Side-chain replacements in a nanobody designed against Helicobacter pylori dUTPase

The target is deoxyuridine 5'-triphosphate nucleotidohydrolase (dUTPase) from Helicobacter pylori.

Target sequence: MKIKIQKIHPNALIPKYQTDGSSGFDLHAVEEVMIKPHSVGLVKIGICLSLEVGYELQVRTRSGLALNHQVMVLNSPGTVDNDYRGEIKVILANLSDKDFKVQVGDRIAQGVVQKTYKAEFIECEQLDETSRGSGGFGSTGVSKA

Starting nanobody, numbered sequentially along the chain: QVQLQESGGGLVQAGGSLRLSCTTSGFTFSISIDSWFRQAPGEEREFVGAILSRNDVTDYADSVKGRFTISRDNAKNTFYLQMNSLKTEDTAVYYCAKMNLTFWGETAKSYDYWGQGTQVTVSS

In silico complex, binder last:
């Protein structure tokens, strides 16, 4: 899939996949950010994307940051709609007791391009049974008022 | 029902200051992105700045950085736009907007809830 990309910051880097088998590409910071313990920071990526209809960008935590620094994307996965043309910015949460310093060029999140489907909801009074059964609260005595 | 109401607009001289307020009601999520947009006649709505509703995380359009500051008062369900060093180019209808936190959005289409707008006029 080809995605048009615009750099809007001199420090912006074009994302790349770490390996041929990687599902996500790295998102690189364009400015320094200090994130205090138990705090949130906004990290600019310096790029804008043009996604096709039927796709979204998911902004996800990098496992290395989570394991080694207890830093996560606050709203992971961040859902970027296909018609968003603004700068990609990442909200990082620092869950640790230590300052976390983002430096220019740091890989602070990953992007995953995901196919999406629009649902058309059809209301019904009862759902089909499945082999799992109705493990939730199915009401058999619903009163009609 | 979520409702947003701007106040504090008006006429101000260039170089002056003005503070806008946005009072919200009916919003049930604990975290949102609260923002200000503006629209001059014949132009599209332009992002001014945003704040994460529970933290001091903010960002601003380049045209207003260093002059405008967004703040909030969660006890009053209100967020603010402090506008300093105003220029005639800042003349616009100012809108407050709110979105659920799905990503950090800076386009008008990213926002679910809107106020009615308040006029700010900066005279020379």
């Amino acid at each position: 899939m080809k995605i048009k990309i615009q750099k809007i910051h001199p420090n912006a880097l074009i994302p790349k996949y770490q390996t041929d088998g990687s599902s996500g590409f790295d998102l690189h910071a364009v400015e320094e950010v200090m994130i205090k313990p138990h705090s949130v920071g906004l990290v600019k990526i310096g790029i804008c994307l043009s996604l096709e209809v039927g796709y979204e960008l998911q902004v996800r935590t990098r496992s290395g940051l989570a394991l080694n620094h207890q830093v996560m994307v606050l709203n992971s996965p961040g859902t970027v709609d296909n018609d968003y043309r603004g700068e990609i910015k990442v909200i990082l949460a620092n869950l640790s007791d230590k300052d976390f310093k983002v430096q220019v060029g740091d890989r602070i999140a990953q992007g995953v391009v995901q196919k999406t489907y629009k649902a058309e909801f059809i209301e019904c009074e009862q759902l089909d049974e499945t082999s799992r059964g109705s493990g939730g609260f199915g009401s058999t005595g619903v009163s009609k008022a | 029902q979520v409702q947003l109401q701007e106040s504090g607009g008006g006429l101000v001289q260039a170089g002056g200051s003005l503070r806008l307020s946005c009072t919200t009601s009916g919003f049930t999520f604990s975290i949102s992105i609260d923002s200000w947009f503006r629209q001059a006649p014949g132009e599209e709505r332009e992002f001014v700045g945003a704040i994460l509703s529970r933290n001091d995380v903010t960002d601003y359009a380049d045209s207003v950085k260093g002059r405008f500051t967004i703040s909030r008062d969660n006890a009053k369900n209100t967020f603010y736009l402090q506008m300093n060093s105003l220029k005639t180019e800042d003349t616009a209808v100012y809108y407050c907007a709110k979105m659920n936190l799905t990503f950090w959005g800076e386009t008008a289409k990213s926002y679910d809830y809107w106020g009615q707008g308040t006029q700010v006029t900066v005279s020379s």

All structures described here, and all gains and losses in binding, are computational estimates rather than measurements.

1. With T107E and S110E, both in CDR3, the nanobody is predicted to be a better binder than the starting design. The starting design cannot be placed reliably on the target, whereas the mutant can. Its E107 rests against target Y84 and R85 and hydrogen-bonds to the R85 backbone. Its E110 also touches Y84, although it lies near the like charges of target D81 and D83. Neither replacement can be credited alone, and both are carried forward in the parent sequence, the best design so far.

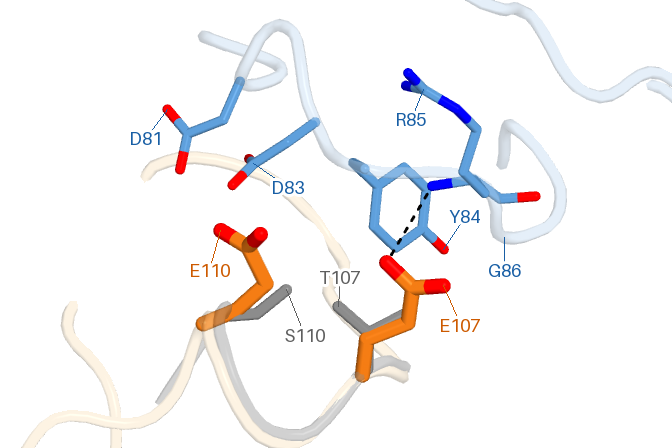
T107E and S110E beside target D81, D83, Y84, R85 and G86, with old side chains in gray, new ones in orange and target residues in blue. In every panel, a dashed line is a polar contact in that particular model; the text follows the consensus of the predictions, so the two can differ.

2. For T102G in CDR3, predicted binding to the target is much lower. In the parent sequence, T102 forms hydrogen bonds through its backbone to target N75 and to the backbone of target T79, but the mutant has no dependable binding mode. Glycine could in principle make the same bonds, so the loss may reflect added flexibility in a segment that needs to hold its shape. T102 is retained.

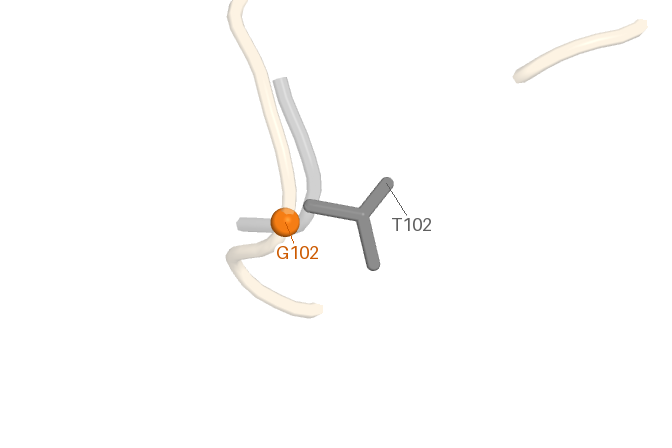
T102G, with the previous binder superposed on the new pose and no target residue near enough to draw.

3. V57W in CDR2 and E110D in CDR3 together leave the modelled hold on the target far looser than that of the parent sequence. Binder V57 had packed against target V40, and E110 against target Y84, but the position of the mutant is uncertain. Tryptophan may be too bulky, or the shorter aspartate may sit poorly beside target D81 and D83. The two effects cannot be separated, and neither replacement is kept.

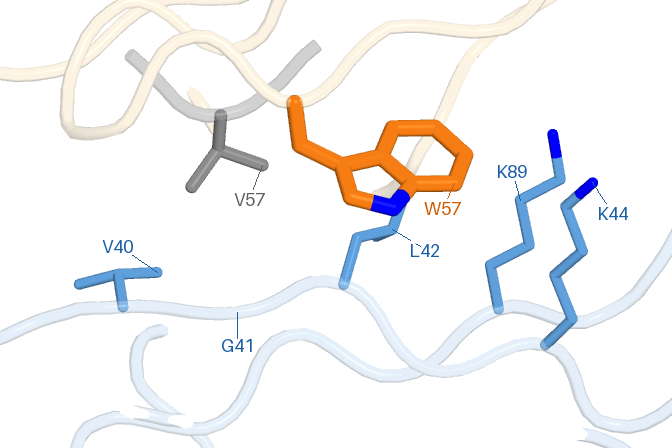
V57W with target V40, G41, L42, K44 and K89.

4. Introduced into CDR3, E106Y gives a predicted affinity that is severely compromised. Binder E106 lies against target K89 and forms a salt bridge with it. Tyrosine is larger and neutral, so it cannot reproduce this charge pairing, which plausibly contributes to the absence of a well-defined complex. The parent sequence is unchanged.

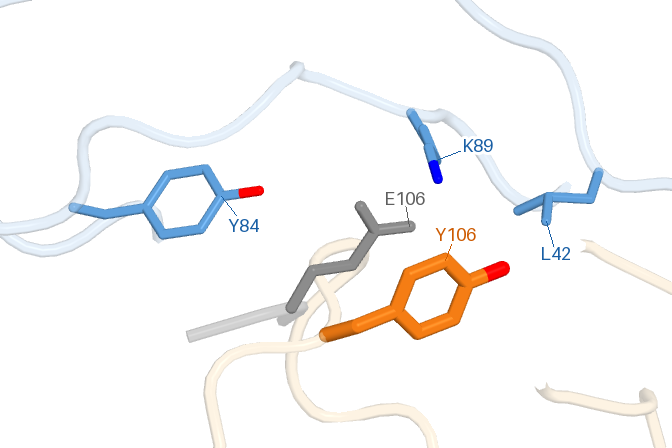
E106Y with target L42, Y84 and K89.

5. For the E106T mutant, computed affinity falls sharply relative to the parent sequence. Again the binder finds no reliable position on the target. Since a small polar residue fares badly here as well as a large aromatic one, bulk alone is an unlikely explanation. Both remove the carboxylate that pairs with target K89, and E106 stays.

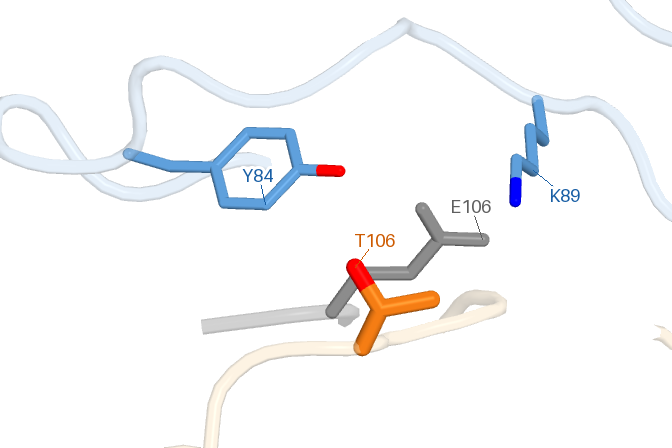
E106T with target Y84 and K89.

6. When V57F is introduced into CDR2 of the parent sequence, predicted binding is greatly weakened. Valine makes a compact hydrophobic contact with V40, on a strand of the target, while phenylalanine yields no trustworthy complex. The site probably lacks room for an aromatic ring. That reading also fits the earlier mutant containing V57W, although it does not show that E110D was harmless. V57 is kept.

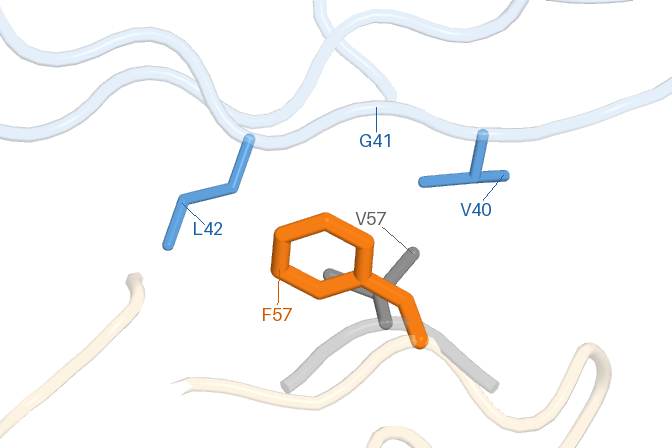
V57F with target V40, G41 and L42.

7. T102R in CDR3 is predicted to make a better binder than the parent sequence. Arginine preserves the backbone hydrogen bonds that threonine made to target N75 and T79, and adds a salt bridge to target D81. The gain probably comes from this pairing, which places a positive charge at an acidic loop while leaving the main-chain bonds intact. It may also ease the repulsion between D81 and binder E110. R102 joins the parent sequence.

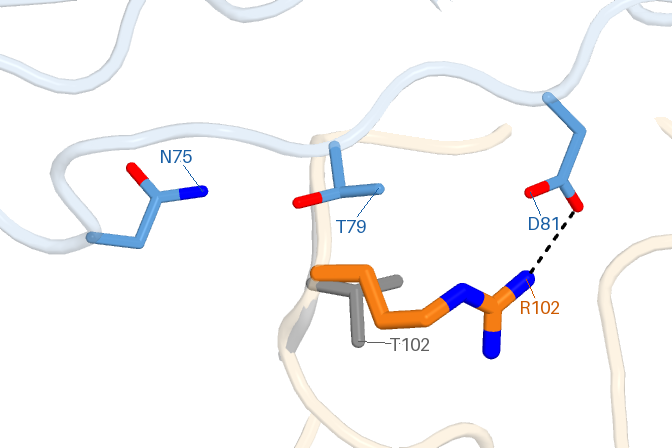
T102R with target N75, T79 and D81.

8. For F103L in CDR3, computed binding is much lower. The binder's phenylalanine sits against target T79, V80 and Y84, whereas leucine keeps V80 and Y84 but loses T79. Binder E107 also loses its packing and hydrogen bond with target R85. New contacts, from binder V57, L101 and K109 to target G41, L74 and D83 respectively, do not compensate, even though the last is a salt bridge. The ring appears to fill this site and support the rest of the loop better than leucine does, and F103 remains.

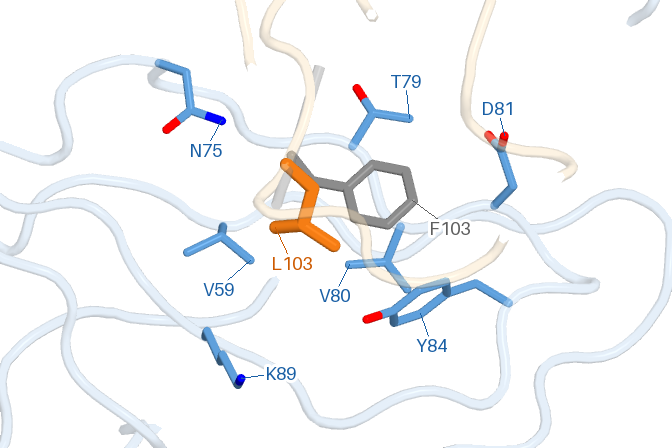
F103L among target residues including N75, T79, V80, D81 and Y84.

9. The CDR3 pair L101A and R102G leaves the predicted grip on the target far looser. In the parent sequence, L101 leans on target N75, while R102 bonds to target N75, T79 and D81. The mutant cannot be positioned with confidence. Trimming both side chains removes packing surface and the charge that pairs with D81. Glycine at 102 was already damaging alone, so the cost of L101A is unknown. Both replacements are discarded.

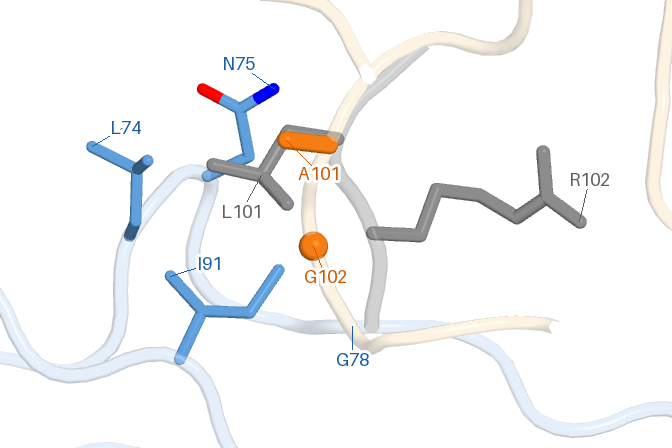
L101A and R102G with target L74, N75, G78 and I91, the previous binder being superposed on the new pose.

10. Introduced alone into CDR3, L101E severely compromises the expected affinity. Leucine offers a nonpolar surface to target N75, and with glutamate no convincing binding arrangement emerges. A likely reason is that a carboxylate is costly to withdraw from water without a positive partner. The parent sequence keeps L101.

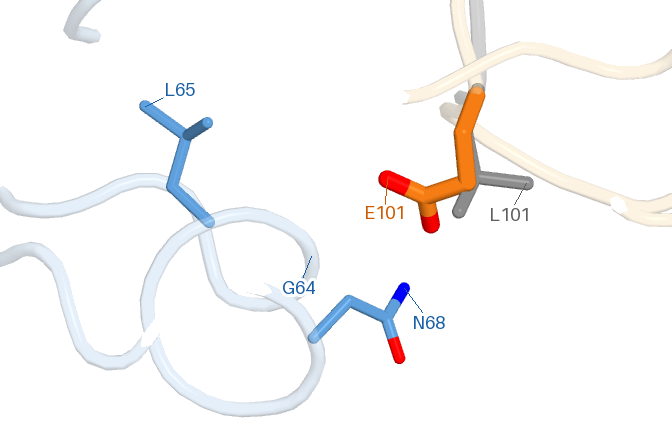
L101E with target G64, L65 and N68, the previous binder being overlaid on the new pose.

11. For E106T, now made in the parent sequence containing R102, predicted affinity falls. This time a defined complex persists, perhaps because R102 helps to anchor the loop. Threonine hydrogen-bonds to target Y84 but gives up both the packing and the salt bridge with target K89. Binder L52 and L101 gain contacts with target V40 and L74 respectively, without making up the difference. The result again points to the value of the K89 pairing, and E106 is retained.

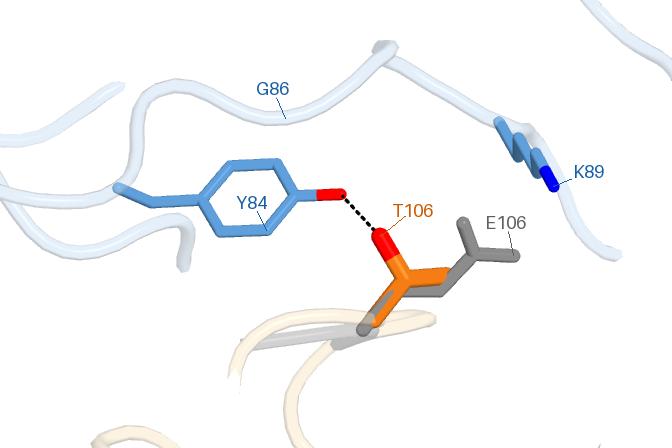
E106T with target Y84, G86 and K89.

12. When E107D is introduced into CDR3, modelled binding is weakened. Aspartate still touches target Y84, but it neither packs against target R85 nor hydrogen-bonds to its backbone, as glutamate does. Because the charge is the same, the difference is probably one of reach, aspartate being shorter by a methylene group. E107 stays in the parent sequence.

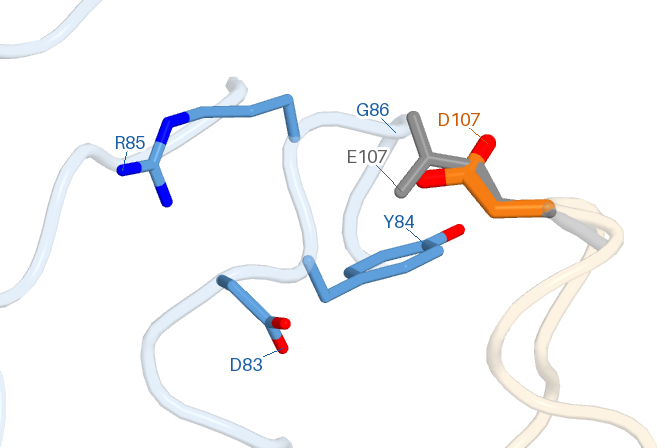
E107D with target D83, Y84, R85 and G86.

13. With K109I in CDR3, the nanobody is expected to be a far poorer binder than the parent sequence. Lysine lies along target D83 and donates a hydrogen bond to its backbone, while the mutant has no reliably modelled position. The isoleucine side chain cannot donate that bond, and it also removes a positive charge from an acidic neighborhood. Either loss could matter, and K109 is kept.

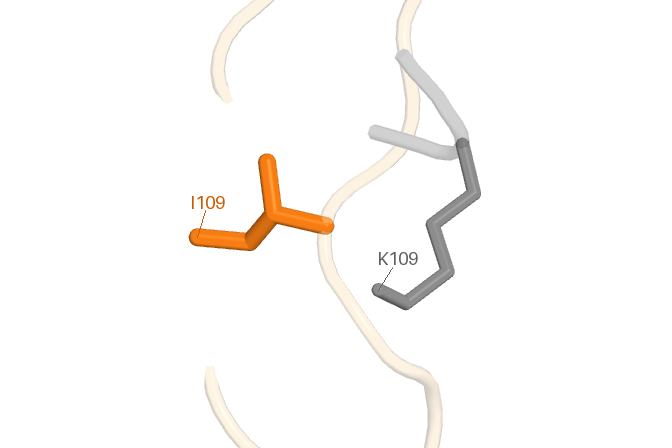
K109I, with the previous binder overlaid on the new pose and no target residue within drawing distance.

14. For N55Y in CDR2, predicted binding to the target is higher. Both asparagine and tyrosine rest on target V40, and in the mutant the nearby binder residue V57 additionally meets target G41. The aromatic ring may cover the nonpolar valine better than a small amide does, although the contacts change too little to establish the cause. Y55 is carried forward in the parent sequence.

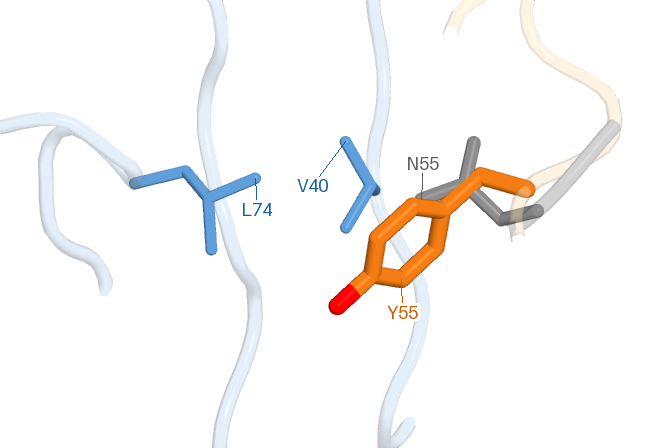
N55Y with target V40 and L74.

15. F103I and E106D, both in CDR3, leave the computed hold on the target much looser. Isoleucine still touches target T79, V80 and Y84. Aspartate keeps the salt bridge to target K89 and gains a hydrogen bond to Y84, but it no longer packs against K89 and approaches the like charge of target E87. Elsewhere, binder L101 gains contact with target I91 and binder E107 with target G86, while binder V57 parts from target G41. Poorer filling at 103 or repulsion at 106 could be responsible, but the contacts do not clearly explain so large a loss. Neither replacement is adopted.

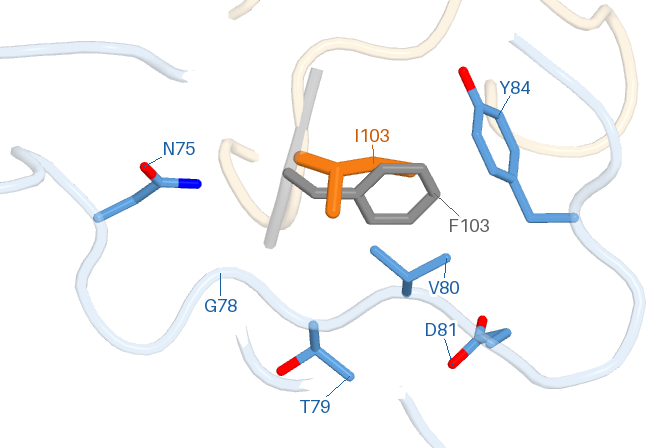
F103I with target N75, G78, T79, V80, D81 and Y84.

16. Introduced into CDR3, E107S gives a predicted affinity that is compromised. Like aspartate before it, serine touches target Y84 but loses the packing and backbone hydrogen bond with target R85. Binder V57 and E106 also cease to pack against target G41 and K89 respectively, although binder K109 gains a salt bridge to target D83. Short side chains thus seem ill suited to position 107 whether charged or neutral, and E107 is retained.

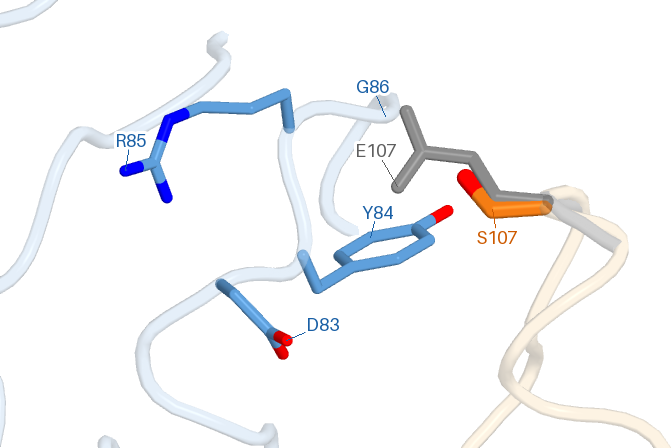
E107S with target D83, Y84, R85 and G86.

The best design of the series is mutant 14, which carries N55Y, T102R, T107E and S110E. It is predicted to bind far better than the starting design, and its interface is modelled with confidence.

Final sequence: QVQLQESGGGLVQAGGSLRLSCTTSGFTFSISIDSWFRQAPGEEREFVGAILSRYDVTDYADSVKGRFTISRDNAKNTFYLQMNSLKTEDTAVYYCAKMNLRFWGEEAKEYDYWGQGTQVTVSS

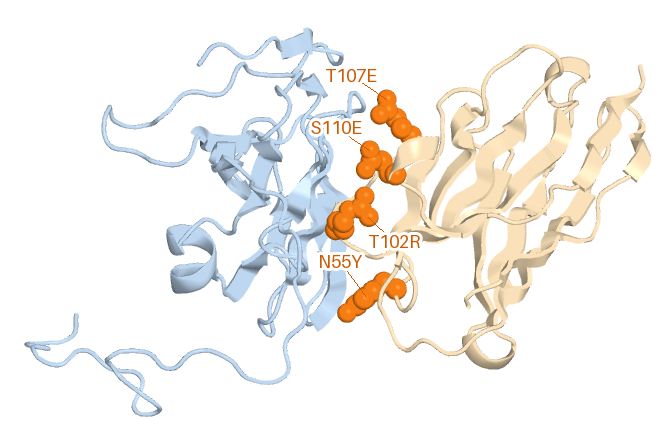
The whole final complex, with the target in pale blue, the binder in pale orange and the side chains that differ from the starting design as orange spheres.

The predictions favor a binder whose CDR3 carries most of the interface, combining nonpolar packing with long charged side chains. Leucine is preferred at 101, against target N75, and phenylalanine at 103, against target T79, V80 and Y84. Between them, arginine at 102 joins backbone hydrogen bonding to a salt bridge with target D81. Glutamate suits 106, where it pairs with target K89, and 107, where its length appears necessary to reach target R85. Lysine suits 109, beside target D83. In CDR2, the surface around target V40 favors tyrosine at 55 but the compact valine at 57.

Other contacts in the final model are not tested individually. Binder W104 lies against target L42, K89 and I91, and binder D59 forms salt bridges with target K44 and K89. Binder E110 touches target Y84 but sits near acidic residues, and framework K65 approaches target K44, so these like-charge pairings should not be taken as requirements.

The replacements to avoid, on these predictions, are glycine at 102, an aromatic ring at 57, glutamate at 101, leucine in place of the ring at 103, loss of the negative charge at 106, a shorter side chain at 107 and isoleucine at 109. Preserving charge or hydrophobicity is not enough, since the modelled interface also appears to depend on the length and shape of each side chain.